Mutating a minibinder against the flagellar chaperone FliS

The target is FliS from Limnohabitans, a flagellar secretion chaperone from a family that keeps flagellin from assembling inside the cell. The site is a mostly helical surface, with hydrophobic side chains bordered by polar and charged ones. Every structure and binding effect described here comes from prediction rather than measurement.

Target sequence: MYLSVHAKAAKAYRHIDAVTQVDGASPGQLLILLFENLHSQLLRAHKALGENNIADKGLALGKAVRILDEGLKAALTKNTDDVFTQSLGDLYGYCAKRLTQANFYNDPLPIEEVIRLMNPIAEAWKSIVAQQAQALRPMEVA

Starting binder, 79 residues with three helices: MSFDPNATPEEAVEFARRFVERAREVLESGDEEGVITLAAGLKAYVEFGEIKGLLTDEEALEFYSEAASLLMSVIRSRQ

This is the structural model for those sequences.
């Protein structure tokens, strides 16, 4: 009764034009691509703001908000009645709101907050995928 | 509600505890993707609690440890 995480993440990624190499990626790898692109845009925005490059800051924050609202929120599809799963969607919405505020006020602090909030989520998925990749090392079992 | 910056410290601790309880239920059901999602959410909630001053350092460490345990359980179940 829901799109798989893979299907939703792939669709959202192509829609927001975040990465062109989504074909063949596992569901976890697609989420990691979204988290990594988000992190990259946040760092780009933070740097641009410190350099008074308002145009680049606006572009980076616009992409970050789209990743949150259109990519990550869309990927949350299972057990929509689960309060705690819904809370993660609420976090993505909170983050998008904070970045919109950073953009409007040229304020780096909401960018720093969003980086801190999103890092634990990215780390959780990366740790699982890294363990799977480590287990798949060519370890010929005879 | 969930990520409410106006929550009291007591509400934040209680929500984090319920978060752990829910994640353990999902682990018992065998839903690995669900466990990863909830453990990730718990870690983010703890970071939120620290940023907003809703959790003490000791409380945050305990909840991070719970999240790590959940993720390790998923890793072990795949080996």

At the start, binder helix 1 gathers around target F84, helix 2 runs along target L117, P120, I121 and W125, and helix 3 covers target I128. Each candidate mutates the best design so far and is compared with it.

1. Problem: Binder S2, in the opening loop, rests against target S87 and hydrogen-bonds to D90. A colleague wonders how S2G would affect binding. What does the prediction say? Solution: The candidate is predicted to bind more strongly, and S2G is carried forward. Glycine makes no lasting target contact, so the contacts do not explain the gain. Its backbone freedom may help the loop settle.

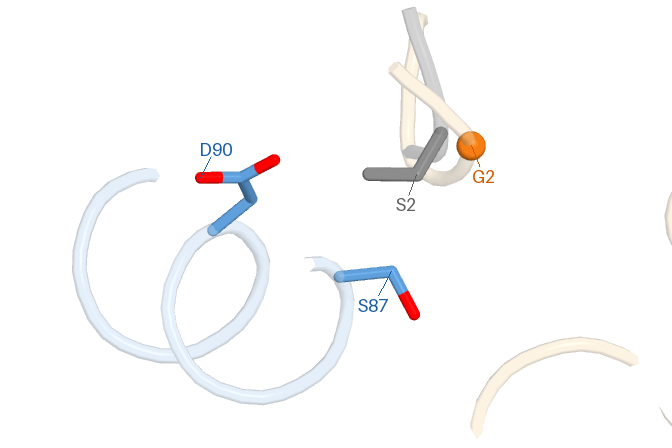
S2G beside target S87 and D90, with the old side chain in gray, the new one in orange and target residues in blue. In every panel, a dashed line is a polar contact in that particular model; the text goes by what most predictions agree on, which may be fewer bonds.

2. Problem: Binder R18 in helix 1 lies against target F84, and binder L71 in helix 3 against target A124 and I128. Is R18V+L71M affinity-enhancing, affinity-reducing or neutral? Solution: Strongly affinity-reducing, by prediction, and no reliable bound arrangement emerges. Valine may be too short to cover F84, and flexible methionine may fit less snugly than leucine, but their effects cannot be separated.

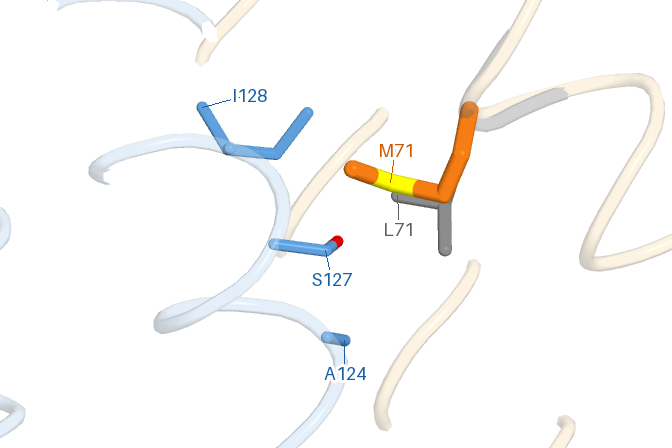
L71M, laid onto the earlier design's pose, with target A124, S127 and I128.

3. Problem: In helix 2 of the best design so far, E33 only grazes target V5 and W125, while E47 contacts target L117 and forms a salt bridge with R116. Is E33Y+E47D a help, a hindrance or neither? Solution: A large predicted hindrance, leaving the binder's placement uncertain. Aspartate keeps the charge but may fall short of R116, and swapping an acid for bulky tyrosine could also contribute.

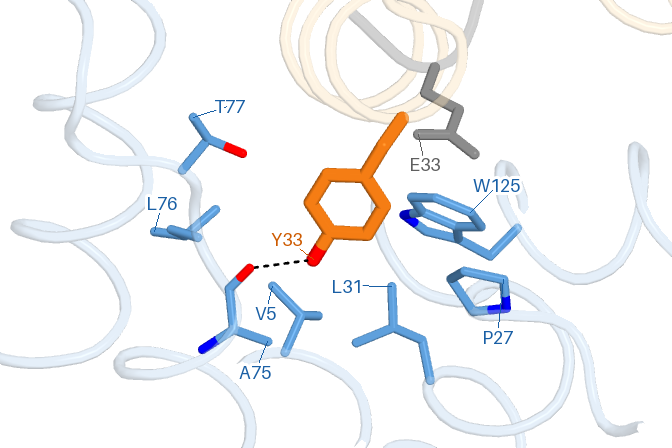
E33Y with target residues including V5, L76 and W125.

4. Problem: Binder R22 in helix 1 leans on target F84 and forms a salt bridge with D82. Does R22V make binding tighter or looser? Solution: Far looser, the prediction says, with no dependable complex. Valine has neither arginine's charge nor its reach, so this lone mutation probably gives up both the pairing with D82 and the cover for F84.

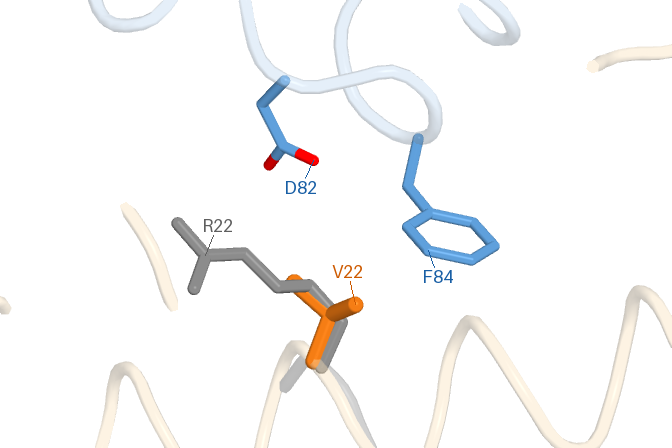
R22V, laid onto the earlier design's pose, with target D82 and F84.

5. Problem: Binder F3 in the opening loop touches target S87 and L91, and binder R18 touches target F84. What would you tell a colleague to expect from F3S+R18F? Solution: Much poorer predicted binding, without a clear docking position. Serine plausibly leaves L91 uncovered, while a rigid ring may not stand in for flexible arginine. Either could be responsible.

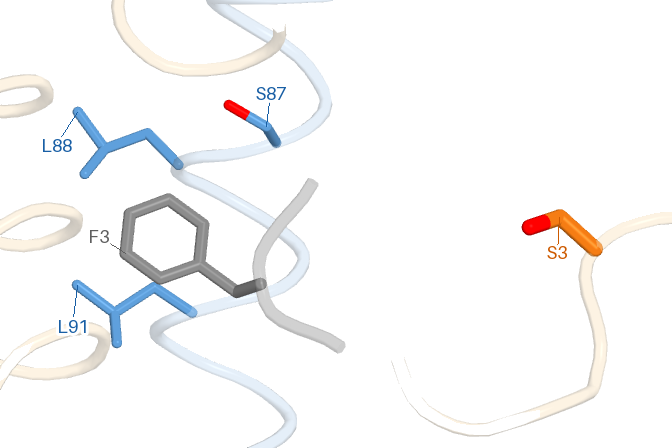
F3S, laid onto the earlier design's pose, with target S87, L88 and L91.

6. Problem: Binder R18 flanks target F84, and binder I36 in helix 2 sits against target W125 and I128. How would you categorise R18L+I36L? Solution: As sharply reducing computed affinity, with no trustworthy bound structure. Leucine branches differently from isoleucine, which may spoil the fit. Every R18 replacement so far has fared badly, but always alongside another mutation.

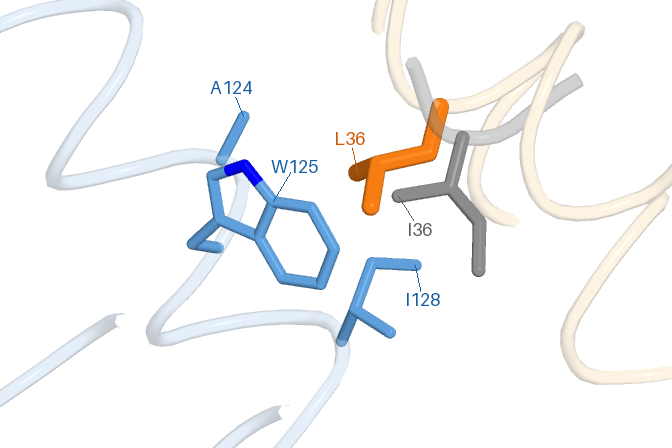
I36L with target A124, W125 and I128.

7. Problem: Binder A7 lies in the opening loop and has no regular contact with the target. What is your verdict on A7M? Solution: A hindrance to predicted binding. Methionine finds no steady partner either, so the contacts offer no explanation. A larger hydrophobic side chain may simply have nothing useful to bury here.

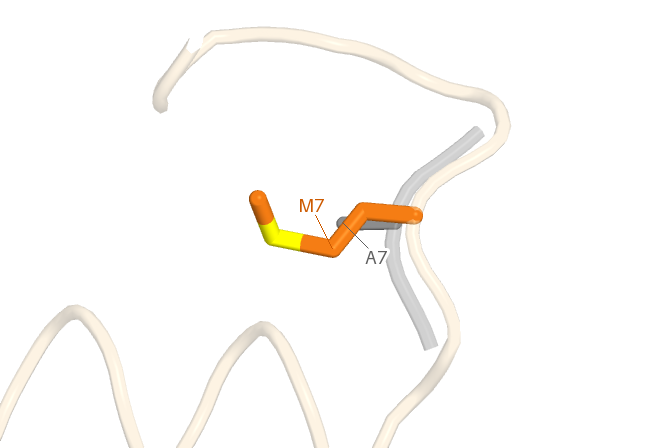
A7M, with no target residue close enough to be drawn.

8. Problem: Binder F3 holds its ring against target S87 and L91. Does the F3Y candidate bind more tightly or more loosely than the best design so far? Solution: Much more loosely in the prediction, which cannot place the binder with confidence. Tyrosine adds only a hydroxyl, suggesting that this spot lacks either the room or a hydrogen-bond partner for it.

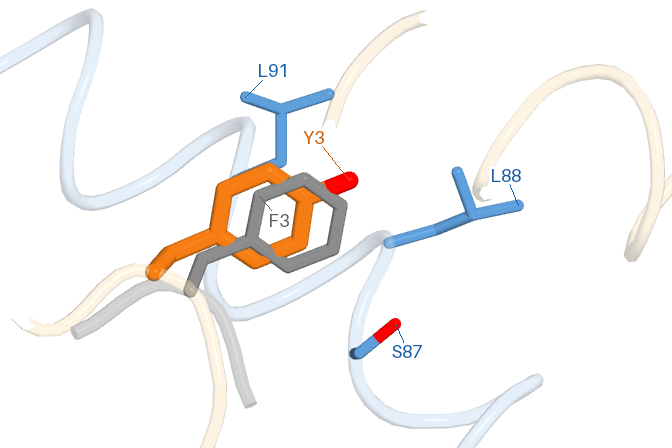
F3Y with target S87, L88 and L91.

9. Problem: Binder A44, midway along helix 2, faces target I121. A colleague asks whether A44V binds more poorly or more strongly. Your opinion? Solution: It is predicted to bind far more poorly, and no convincing complex forms. The helices probably approach too closely for valine's extra methyl groups. Valine is also less comfortable in a helix than alanine.

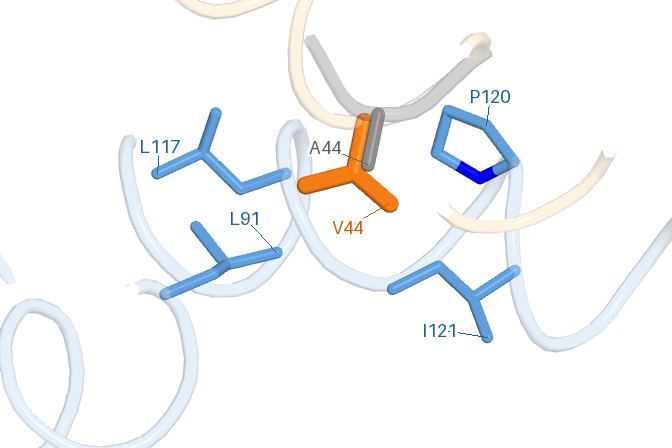
A44V, laid onto the earlier design's pose, with target L91, L117, P120 and I121.

10. Problem: In helix 2, binder E33 brushes target V5 and W125, while binder I51 nestles among target E113, R116 and L117. Does E33D+I51T enhance affinity, reduce it or leave it alone? Solution: It greatly reduces predicted affinity, and the binding geometry becomes uncertain. Smaller, polar threonine may weaken the packing around L117, though the shortened acid could share the blame.

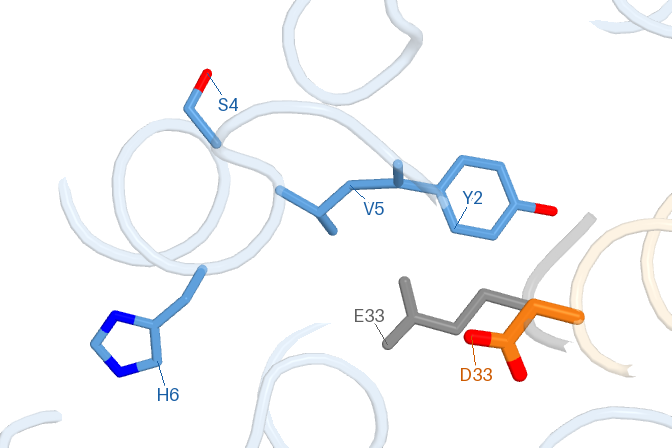
E33D with target Y2, S4, V5 and H6.

11. Problem: Binder F19 in helix 1 meets target F84, and binder F48 in helix 2 meets target Y94 and L117. Is F19W+F48L a help, a hindrance or neither? Solution: A large predicted help, and both mutations are carried forward. W19 keeps F84 and also reaches target S87, while L48 retains Y94 and L117. Binder F3 gains contact with target D90 and Y94, although binder K52 loses its salt bridge to target E113. The larger indole may fill spare space while the smaller leucine makes room near Y94, but neither can take the credit alone.

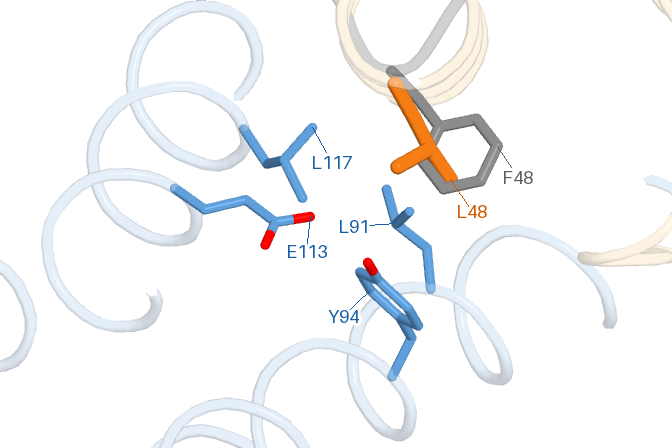
F48L with target L91, Y94, E113 and L117.

12. Problem: Binder G34, early in helix 2, has no stable target contact. Would G34H bind more tightly or more loosely? Solution: More tightly, as modelled, so it joins the best design so far. Histidine lies against target loop residues N79 and D82 and hydrogen-bonds to D82 and T85. Binder A44 also picks up target L91. The likely gain is a compact polar ring engaging a polar edge that glycine cannot reach.

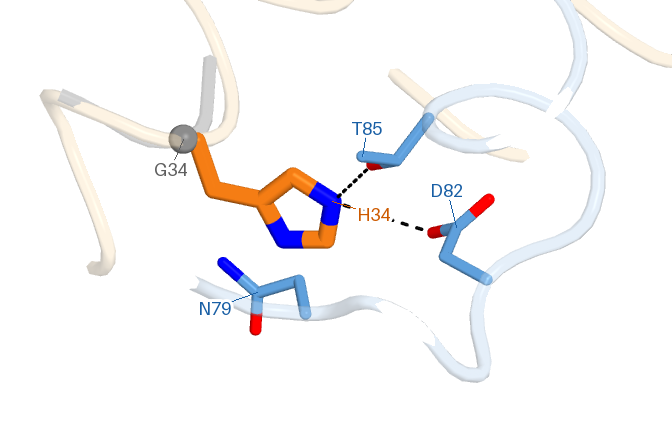
G34H with target N79, D82 and T85.

13. Problem: Binder H34 engages target N79, D82 and T85, and binder K52, late in helix 2, rests on target Y94. How would you advise a colleague on H34Y+K52Y? Solution: Expect much poorer binding. Y34 keeps histidine's contacts and Y52 adds a hydrogen bond to Y94. Elsewhere, binder F15 gains target V83, but binder F3, P5 and A44 lose target S87, Y94 and L91, respectively. The larger rings may shift the binder enough to loosen its packing.

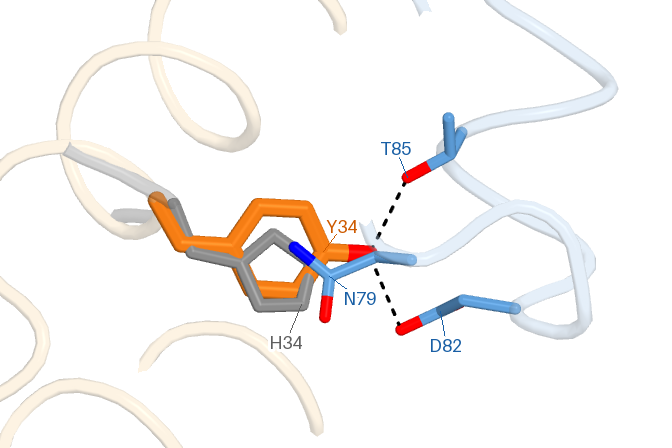
H34Y with target N79, D82 and T85.

14. Problem: Binder T37 in helix 2 only skims target L76, L88 and W125. Is T37A affinity-enhancing, affinity-reducing or neutral? Solution: Strongly affinity-reducing in the prediction. Alanine still grazes L88 and W125 but no longer L76. So small a contact change hardly explains the drop, though threonine may fill a hollow that alanine leaves open.

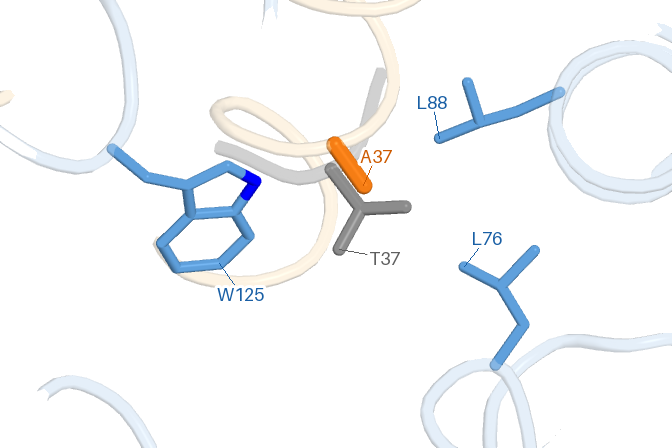
T37A with target L76, L88 and W125.

15. Problem: Binder K43 in helix 2 lies across target P120. Does K43L help, hinder or do neither? Solution: It hinders predicted binding. Leucine still touches P120, so lost packing is not the obvious cause. Lysine's charge may suit this spot near target E123, although no salt bridge is seen between them.

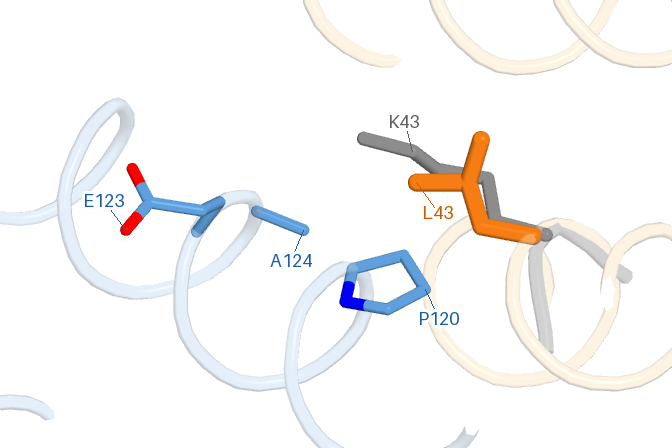
K43L with target P120, E123 and A124.

16. Problem: Binder H34 contacts target N79, D82 and T85, and binder L48 spans target Y94 and L117. Does H34Y+L48I tighten or loosen binding? Solution: It loosens computed binding greatly. Y34 again preserves the local contacts, but I48 loses Y94, as do binder F3 and P5. Binder L38 loses target F84, while binder R78 gains a hydrogen bond to target Q132. Disrupted packing around Y94 is a plausible cause, though neither mutation is tested alone.

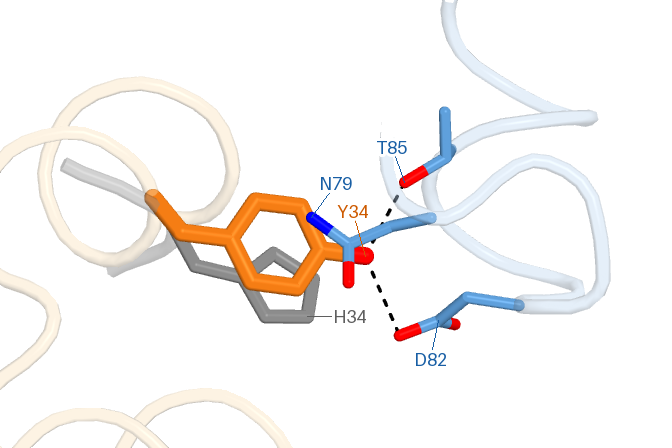
H34Y beside target N79, D82 and T85.

17. Problem: Binder H34 hydrogen-bonds to target D82 and T85, and binder K43 touches target P120. A colleague would value your opinion on H34F+K43L: stronger, poorer or comparable? Solution: Far poorer, by prediction. L43 keeps P120, and F34 still lies against target N79 and D82, but its ring cannot make the hydrogen bonds. K43L alone costs less, which suggests that H34F adds harm. Since the tyrosine candidates keep those bonds and also fare badly, histidine's size may matter too.

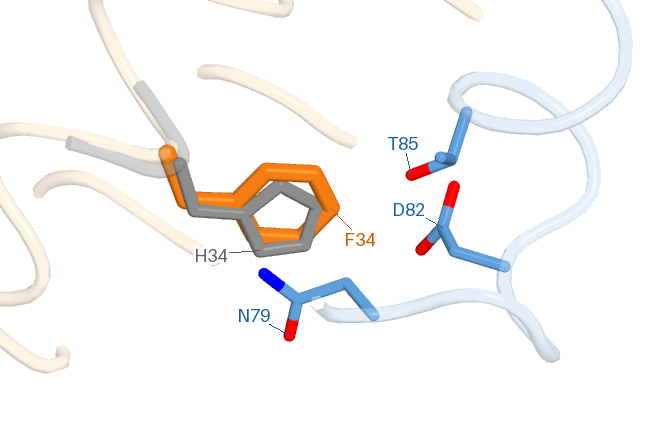
H34F with target N79, D82 and T85.

18. Problem: Binder I36 contacts target W125 and I128, and binder A44 contacts target L91 and I121. How would you categorise I36D+A44R? Solution: As severely reducing predicted affinity, with no credible placement on the target. Both mutations put charge against hydrophobic surface, where shedding water is costly. Arginine probably also crowds a position that does not tolerate even valine.

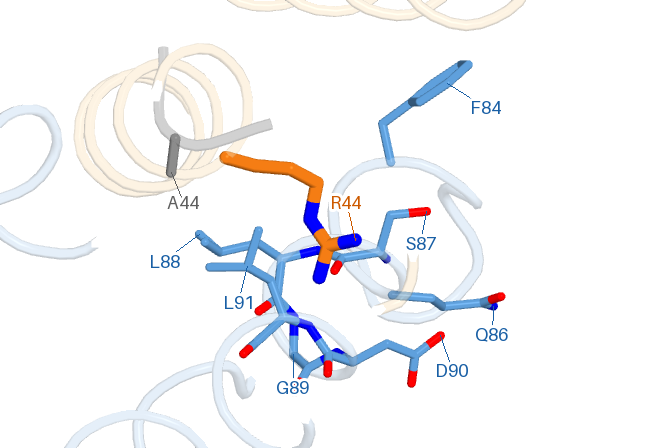
A44R, laid onto the earlier design's pose, with target residues including F84, S87, L88 and L91.

The overall best is candidate 12, which carries S2G+F19W+G34H+F48L. It is predicted to bind far better than the starting design, and its interface is modelled with confidence.

Final sequence: MGFDPNATPEEAVEFARRWVERAREVLESGDEEHVITLAAGLKAYVELGEIKGLLTDEEALEFYSEAASLLMSVIRSRQ

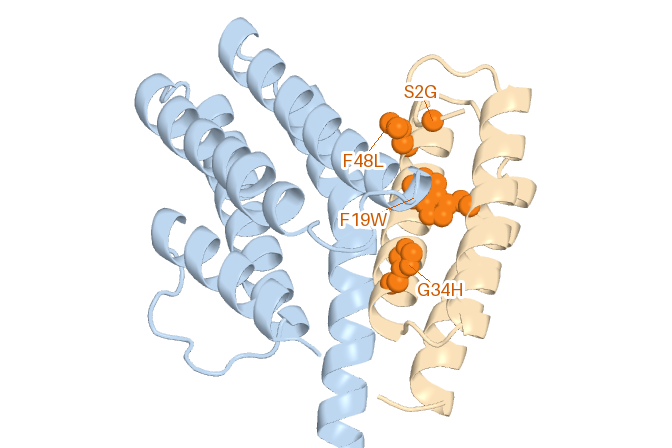
The whole final complex, with the target in pale blue, the binder in pale orange and the side chains that differ from the start as orange spheres.

Against this target, the predictions favor closely fitted hydrophobic packing. Binder F15, W19 and L38, together with the long side chains of R18 and R22, surround target F84. Binder F3, P5 and L48 gather on target Y94, with W19 and L48 supported as a pair. Binder I51 covers target L117, while binder I36, L71, V74 and I75 enclose target I128. Along helix 2, the predictions prefer a small alanine at position 44 and threonine at 37.

Around that core, they favor polar side chains with enough reach: binder R22 for target D82, binder H34 for target D82 and T85, and binder E33 and E47, modelled in salt bridges with target K78 and R116. They also prefer glycine at binder position 2 and lysine at 43. They disfavor added bulk at 44, a hydroxyl on the F3 ring, and trimming R22 or T37. With less certainty, because those mutations come in pairs, they also disfavor larger rings at 34 and charges facing the hydrophobic patch.